An isoleucine on a strand near the C-terminus of the target lay at the heart of the binding site, where side chains from two of the binder's loops met it. The target was the UPF0102 protein UZ11_BCD004000653 from Bacteroidota, and the binder was a nanobody of 125 residues. All structures and outcomes described here came from computational prediction, and none was measured.

Target sequence: MKSNRLIGEKGESIACQYLIEHGYTLLERNWTVGHKEIDIICKDDDLYVFVEVKTRKVLKQGLPEESISEQKIKSVTDAALIFLEDKKYKDIRFDVISIILKNESQFELLHIKDAFY

Starting nanobody: QVQLQESGGGLVQAGGSLRLSCAASGGTFSIVATGWFRQAPGKEREFVAASVSVINYTYYADSVRGRFTISRDNAKNTVYLEMNSLKPEDTAVYYCAATNLFTITLSDQSSYNFWGQGTQVTVSS

In silico complex, binder last:
């Protein structure tokens, strides 16, 4: 519970730093509308990108399973449309960033562009 | 170097099923995703399905969603494509593809840097 929230916050920080280093402009983190939340909202040039961050920690018995539900996908896509109501845009993209925490200083990151719609 | 070998293709009647296999060898620990693409005669190669090895995530082209299932056996370094309710328009050469890149688009063939030779699937009416 507390440890899961802290793991998630660490993963989101790693993802934000990764996106900044790769030329993205960070707009929002943990943006909320109603009961819906988007982990990261950023831009790749003029393209709005909505990012779901999945963070896991390596355990002695292996890596826990991780997935993204259809319910979560709909929640994120609905929230994105609300965020965009007062903005001009041509196109949007939904990405997943998967982060595996190895220890205090080591992690593995996978960026899946255009992961869902 | 990673090598991919497809198997399981063949001739099947419409409404039938086939299971394709993609066996990987040579440095397979670096593979982060495996996908299936297909190419019908006279058409461009198109995305079918992908499985991400580091998370339990699968992605399907709209044309096959609900009919095809991608799965993975990590012990055998093998990815499967179960194809059900086959239609004549599913006729194509099916290619297995894999990637060790850390920034990928699952449906984009340019994200995949290892490719199999392909296996023919023919669906007759």
């Amino acid at each position: 519970m507390k440890s899961n929230r802290l793991i998630g916050e660490k993963g989101e920080s790693i993802a934000c730093q990764y996106l900044i280093e790769h030329g993205y402009t960070l707009l929002e983190r943990n943006w909320t509308v109603g009961h819906k939340e988007i982990d990261i909202i950023c831009k790749d040039d003029d393209l709005y990108v909505f990012v779901e961050v999945k963070t896991r920690k390596v355990l002695k018995q292996g890596l826990p399973e991780e997935s993204i539900s259809e319910q979560k996908i709909k929640s994120v896509t609905d929230a994105a449309l609300i965020f965009l109501e007062d903005k001009k845009y041509k196109d949007i993209r939904f990405d997943v960033i998967s982060i595996i925490l190895k220890n205090e200083s080591q992690f593995e990151l996978l960026h899946i562009k255009d992961a869902f719609y | 170097q990673v090598q991919l070998q497809e198997s399981g293709g063949g001739l099947v009647q419409a409404g039938g099923s086939l299971r394709l296999s993609c066996a990987a060898s040579g440095g397979t620990f670096s593979i982060v995703a495996t996908g299936w693409f297909r190419q019908a005669p006279g058409k461009e190669r198109e995305f079918v399905a992908a499985s991400v090895s580091v998370i339990n995530y699968t992605y399907y082209a709209d044309s096959v969603r609900g009919r095809f299932t991608i799965s993975r056996d990590n012990a055998k370094n093998t990815v499967y494509l179960e194809m059900n309710s086959l239609k004549p328009e599913d006729t194509a050469v099916y290619y297995c593809a894999a990637t060790n890149l850390f920034t990928i688009t699952l449906s984009d063939q340019s994200s995949y840097n290892f490719w199999g030779q392909g296996t023919q699937v023919t669906v007759s009416s």

Residues are numbered sequentially along each chain, not by an antibody scheme. In the starting model, the binder's CDR3 ran alongside the target strand bearing Leu110, His111 and Ile112, while CDR2 reached the target's Arg56, Glu66, Ile68 and Ala115. Each candidate was made from, and compared with, the best design so far, called the parent.

## Leucine 106 to phenylalanine

Following the change of leucine 106 to phenylalanine in CDR3, the complex showed impaired predicted binding. The leucine had rested against the target's Ile112, whereas the candidate could not be placed reliably on the target. A rigid ring may have fitted this contact less well than a branched aliphatic chain.

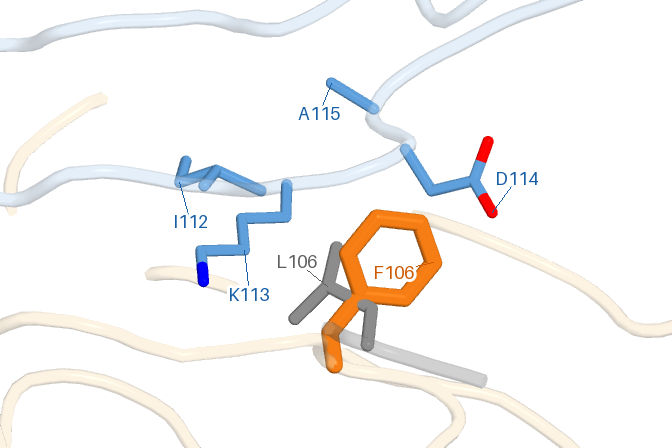
Leucine 106 (gray) to phenylalanine (orange), with the target's Ile112, Lys113, Asp114 and Ala115 in blue. In every panel, a dashed line is a polar contact in that particular model; a bond that most other predictions lack is treated as absent in the text.

## Threonine 103 to leucine

Relative to the parent, the candidate changing threonine 103 to leucine was predicted to bind worse. This CDR3 threonine had hydrogen-bonded to the target's Tyr18 and lain against His111 and Lys113. With leucine the binding mode became uncertain, perhaps because a purely hydrophobic side chain suited these polar neighbours poorly.

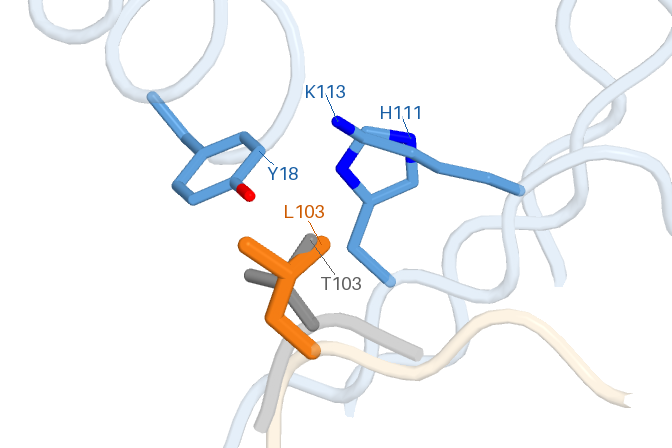
Threonine 103 to leucine, beside the target's Tyr18, His111 and Lys113.

## Isoleucine 104 to methionine

When isoleucine 104 was changed to methionine, predicted binding declined. From CDR3, the isoleucine had contacted the target's Leu110 and Ile112 while its backbone hydrogen-bonded to those of His111 and Lys113. Methionine gave no dependable model of the complex, suggesting that a flexible, unbranched chain supported this pairing less well.

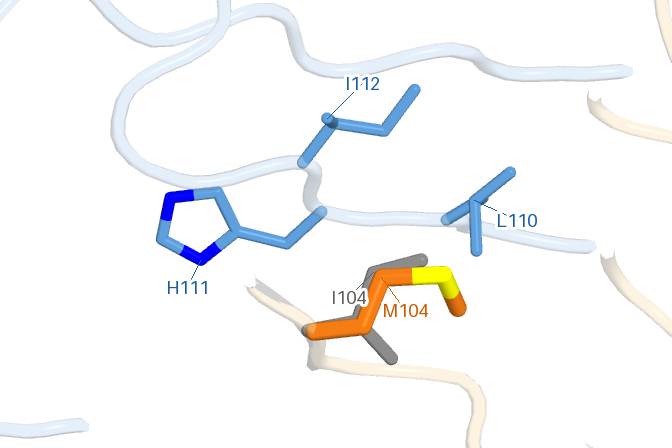
Isoleucine 104 to methionine, with the target's Leu110, His111 and Ile112.

## Valine 54 to isoleucine

Predicted affinity was reduced after valine 54 was changed to isoleucine. The backbone of this CDR2 valine had formed a hydrogen bond with the target's Arg56, but the candidate's position on the target was unresolved. Even one added carbon may have crowded the loop.

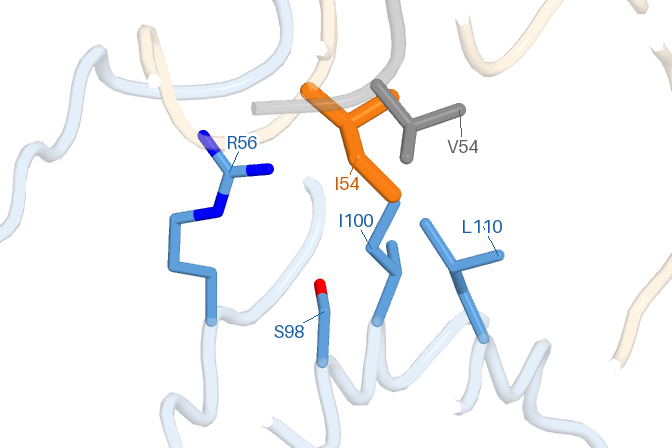
Valine 54 to isoleucine, near the target's Arg56, Ser98, Ile100 and Leu110.

## Leucine 101 to valine

Changing leucine 101 to valine in CDR3 left the complex with impaired predicted binding. The leucine had only grazed the target's Leu110, yet the candidate adopted no convincing orientation. So marginal a contact did not explain the result.

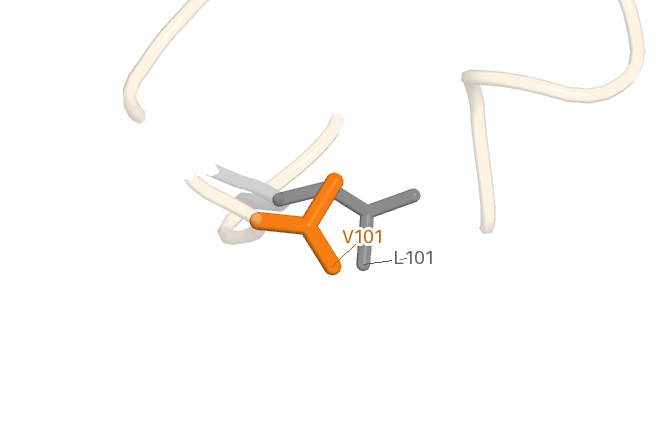
Leucine 101 to valine, with no target residue close enough to be drawn.

## Phenylalanine 102 to tyrosine

Compared with the parent, changing phenylalanine 102 to tyrosine was predicted to weaken binding. This CDR3 residue had paired with the target's His111 through a backbone hydrogen bond, which tyrosine could in principle also make. The modelled complex nevertheless became unreliable, and the contacts offered no reason why.

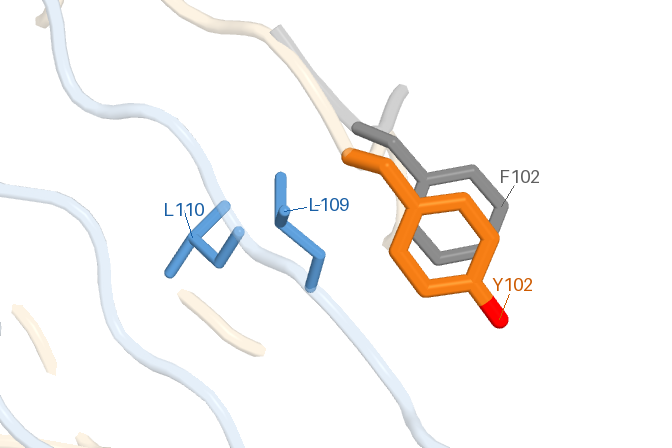
Phenylalanine 102 to tyrosine, alongside the target's Leu109 and Leu110.

## Valine 54 to phenylalanine

When valine 54 was changed to phenylalanine, computed binding fell. In place of the parent's arrangement, with its backbone hydrogen bond to the target's Arg56, no well-defined complex emerged. Together with the isoleucine result, this suggested little room for a larger side chain here.

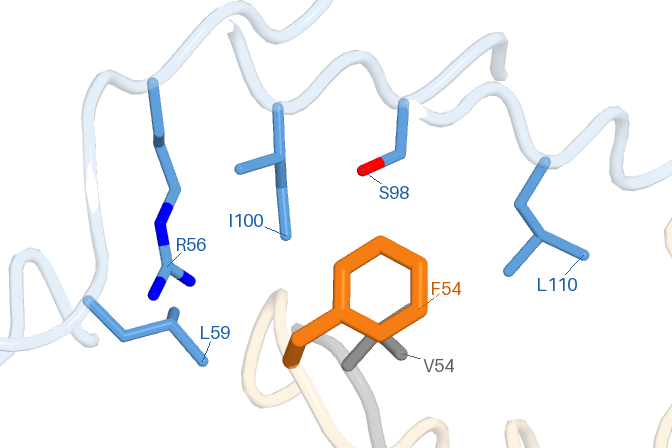
Valine 54 to phenylalanine, among the target's Arg56, Leu59, Ser98, Ile100 and Leu110.

## Leucine 106 to tryptophan

Expected affinity was lower after leucine 106 was changed to tryptophan. The leucine's contact with the target's Ile112 gave way to an uncertain placement of the binder. Both aromatic replacements had thus fared poorly, consistent with a preference for a smaller, aliphatic group.

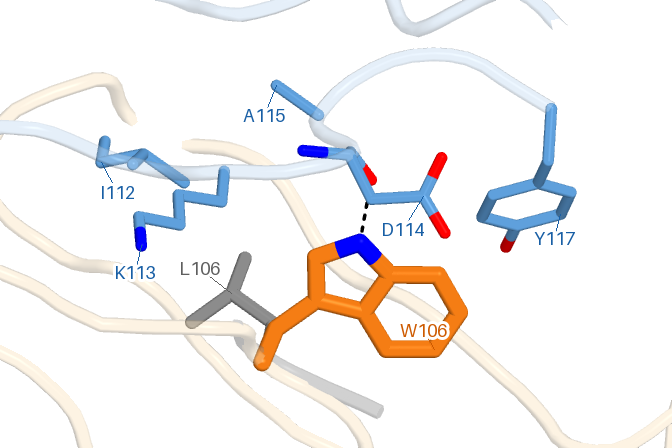
Leucine 106 to tryptophan, with the target's Ile112, Lys113, Asp114, Ala115 and Tyr117.

## Isoleucine 104 to tyrosine

Following the change of isoleucine 104 to tyrosine, the complex was predicted to bind less well. No trustworthy arrangement replaced the isoleucine's packing against the target's Leu110 and Ile112. A bulky phenol ring may have been hard to accommodate while the two backbones stayed within hydrogen-bonding distance.

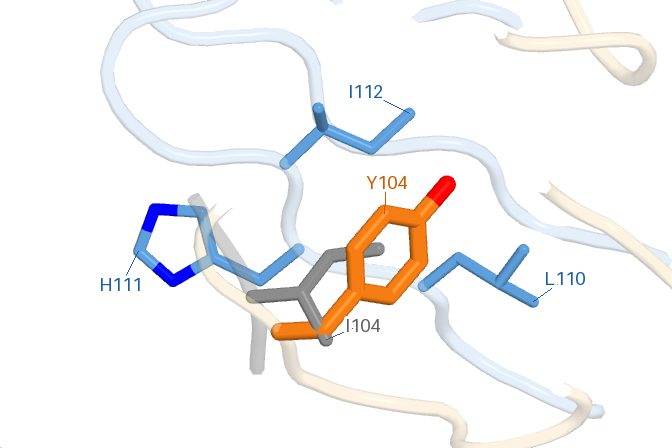
Isoleucine 104 to tyrosine, facing the target's Leu110, His111 and Ile112.

## Isoleucine 104 to leucine

Relative to the parent, the candidate changing isoleucine 104 to leucine was expected to bind more weakly. Although leucine matched isoleucine in size and hydrophobicity, it could not be modelled with confidence against the target's Leu110 and Ile112. Shape therefore appeared to matter: methionine, tyrosine and leucine all lack isoleucine's branch at the β-carbon, which favors an extended backbone. The starting design remained the parent.

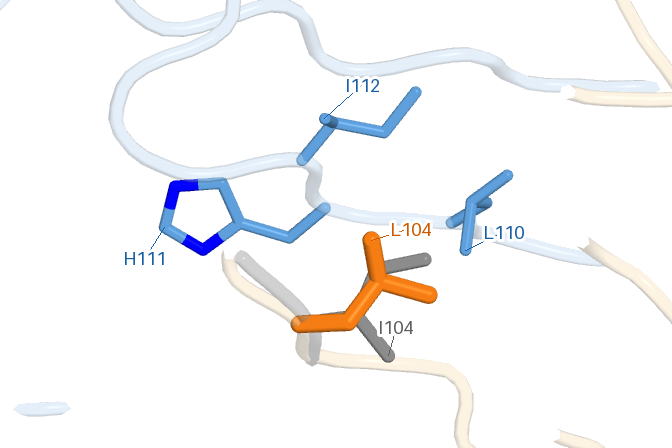
Isoleucine 104 to leucine, next to the target's Leu110, His111 and Ile112.

## Serine 107 to lysine

When serine 107 was changed to lysine, predicted binding improved. This CDR3 serine had made no lasting contact with the target, whereas lysine formed a salt bridge with the target's Asp114. Its length and positive charge apparently put an unused position to work, and the candidate became the parent.

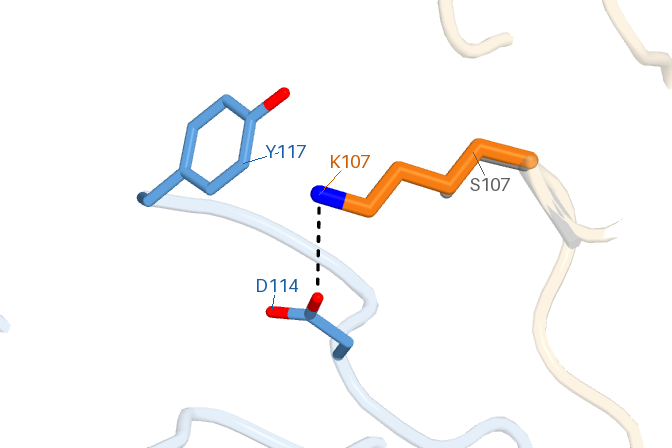
Serine 107 to lysine, with the target's Asp114 and Tyr117.

## Threonine 103 to glutamate

Predicted affinity was greatly improved after threonine 103 was changed to glutamate. The glutamate gave up the hydrogen bond to the target's Tyr18 and the contact with His111, but still lay against Lys113 and now formed a salt bridge with it. Charge pairing seemed to outweigh those losses, and it was something leucine could not have offered. The change was carried forward alongside the binder's Lys107.

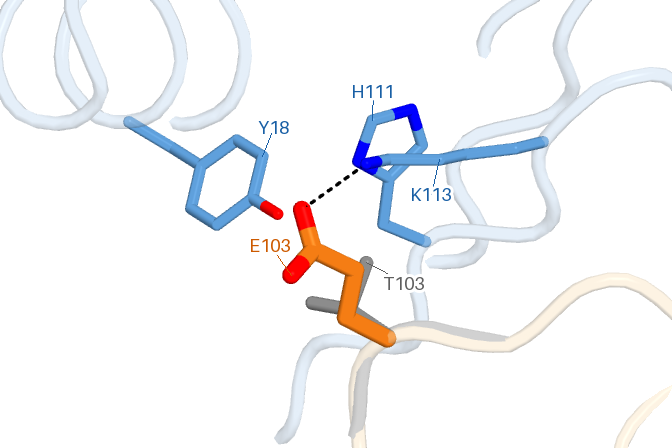
Threonine 103 to glutamate, near the target's Tyr18, His111 and Lys113.

## Phenylalanine 102 to arginine

Following the change of phenylalanine 102 to arginine, the complex showed improved predicted binding. Arginine kept the backbone hydrogen bond to the target's His111 and added a salt bridge with Glu108, which neither aromatic residue could supply. In CDR2, the binder's Asn56 also gained a hydrogen bond to the target's Glu65. The new charge pair was the likeliest source of the benefit, and this candidate became the parent.

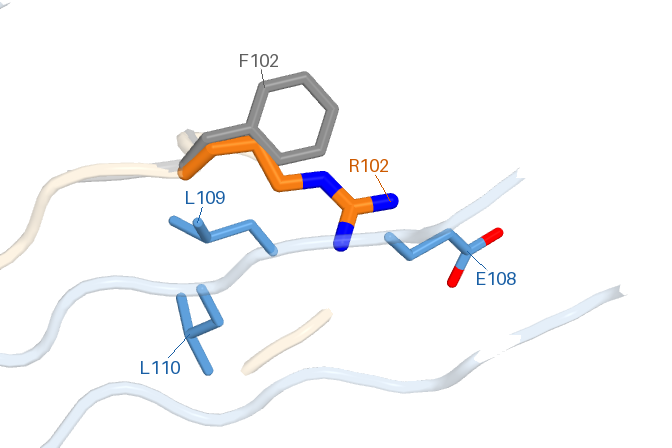
Phenylalanine 102 to arginine, with the target's Glu108, Leu109 and Leu110.

## Leucine 101 to arginine

The candidate changing leucine 101 to arginine was predicted to bind about as well as the parent. Like leucine, arginine only brushed the target's Leu110, and it formed no salt bridge. Elsewhere, the binder's Asn56 lost its hydrogen bond to the target's Glu65. The contacts did not explain why arginine was tolerated when valine, in an earlier parent, was not. The change was not kept.

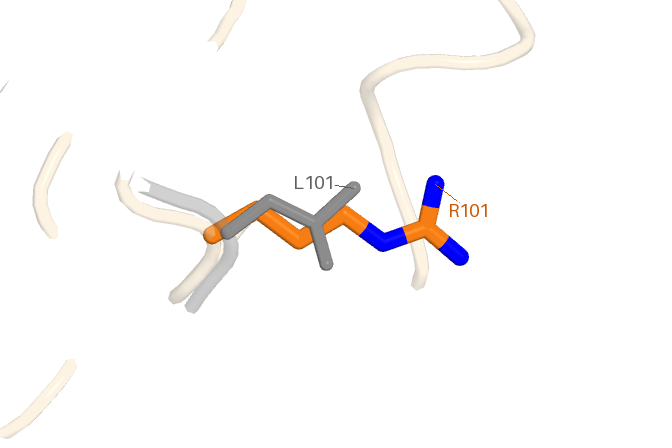
Leucine 101 to arginine, with no target residue near enough to be shown.

## Valine 52 to alanine

When valine 52 was changed to alanine in CDR2, predicted binding held roughly steady. The valine had pressed against the target's Ile112, which alanine scarcely reached. The binder's Ile55 gained contact with Ile112 and its Tyr57 with the target's Ala115, while the hydrogen bond from Asn56 to the target's Glu65 disappeared. Neighbouring residues seemed to compensate for the smaller side chain, and the parent was retained.

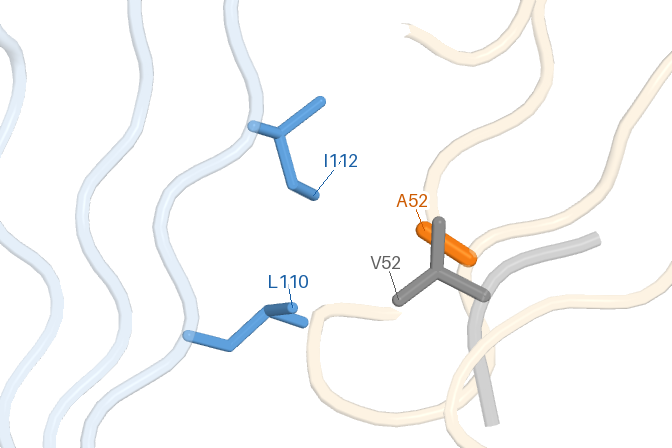
Valine 52 to alanine, beside the target's Leu110 and Ile112.

## Asparagine 56 to tyrosine

Predicted affinity was essentially unchanged after asparagine 56 was changed to tyrosine. This CDR2 position kept its backbone hydrogen bond with the target's Glu66, but exchanged the hydrogen bond to Glu65 for packing against Glu65 and Ser67. The trade appeared about even, and the change was not adopted.

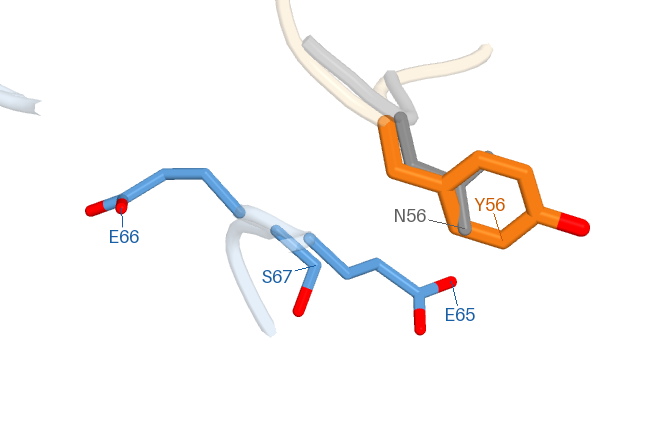
Asparagine 56 to tyrosine, with the target's Glu65, Glu66 and Ser67.

## The final design and the preferences of the site

The best design combined serine 107 to lysine, threonine 103 to glutamate and phenylalanine 102 to arginine. It was predicted to bind far better than the starting nanobody, with a confidently modelled interface.

Final nanobody: QVQLQESGGGLVQAGGSLRLSCAASGGTFSIVATGWFRQAPGKEREFVAASVSVINYTYYADSVRGRFTISRDNAKNTVYLEMNSLKPEDTAVYYCAATNLREITLKDQSSYNFWGQGTQVTVSS

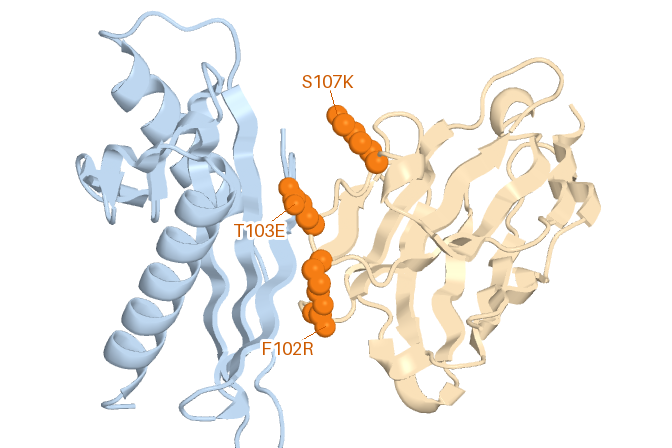
The whole final complex, with the target in pale blue, the binder in pale orange and the side chains that differ from the start as orange spheres.

The predictions favored a CDR3 that paired its backbone with the target's His111 and Lys113 and covered Leu110 and Ile112 with aliphatic side chains. Isoleucine was preferred at binder position 104 and leucine at 106, with Val32 of CDR1 and Val52 of CDR2 adding to the cover. Around this core, they favored charges matched to specific partners: arginine at 102 for the target's Glu108, glutamate at 103 for Lys113, and lysine at 107 for Asp114.

CDR2 supplied a second anchor. Its Val54 hydrogen-bonded through the backbone to the target's Arg56 and packed against Ile100, its Ile55 and Asn56 engaged Glu66, and its Tyr57 contacted Ile68 and hydrogen-bonded to the backbone of Ala115. Alanine at binder position 52, tyrosine at 56 and arginine at 101 were tolerated without predicted gain.

The predictions disfavored larger side chains at binder position 54, aromatic rings at 106, every tested replacement at 104, leucine at 103, tyrosine at 102 and valine at 101. Overall, they favored preserving the shape of the hydrophobic core and adding complementary charges at its edge.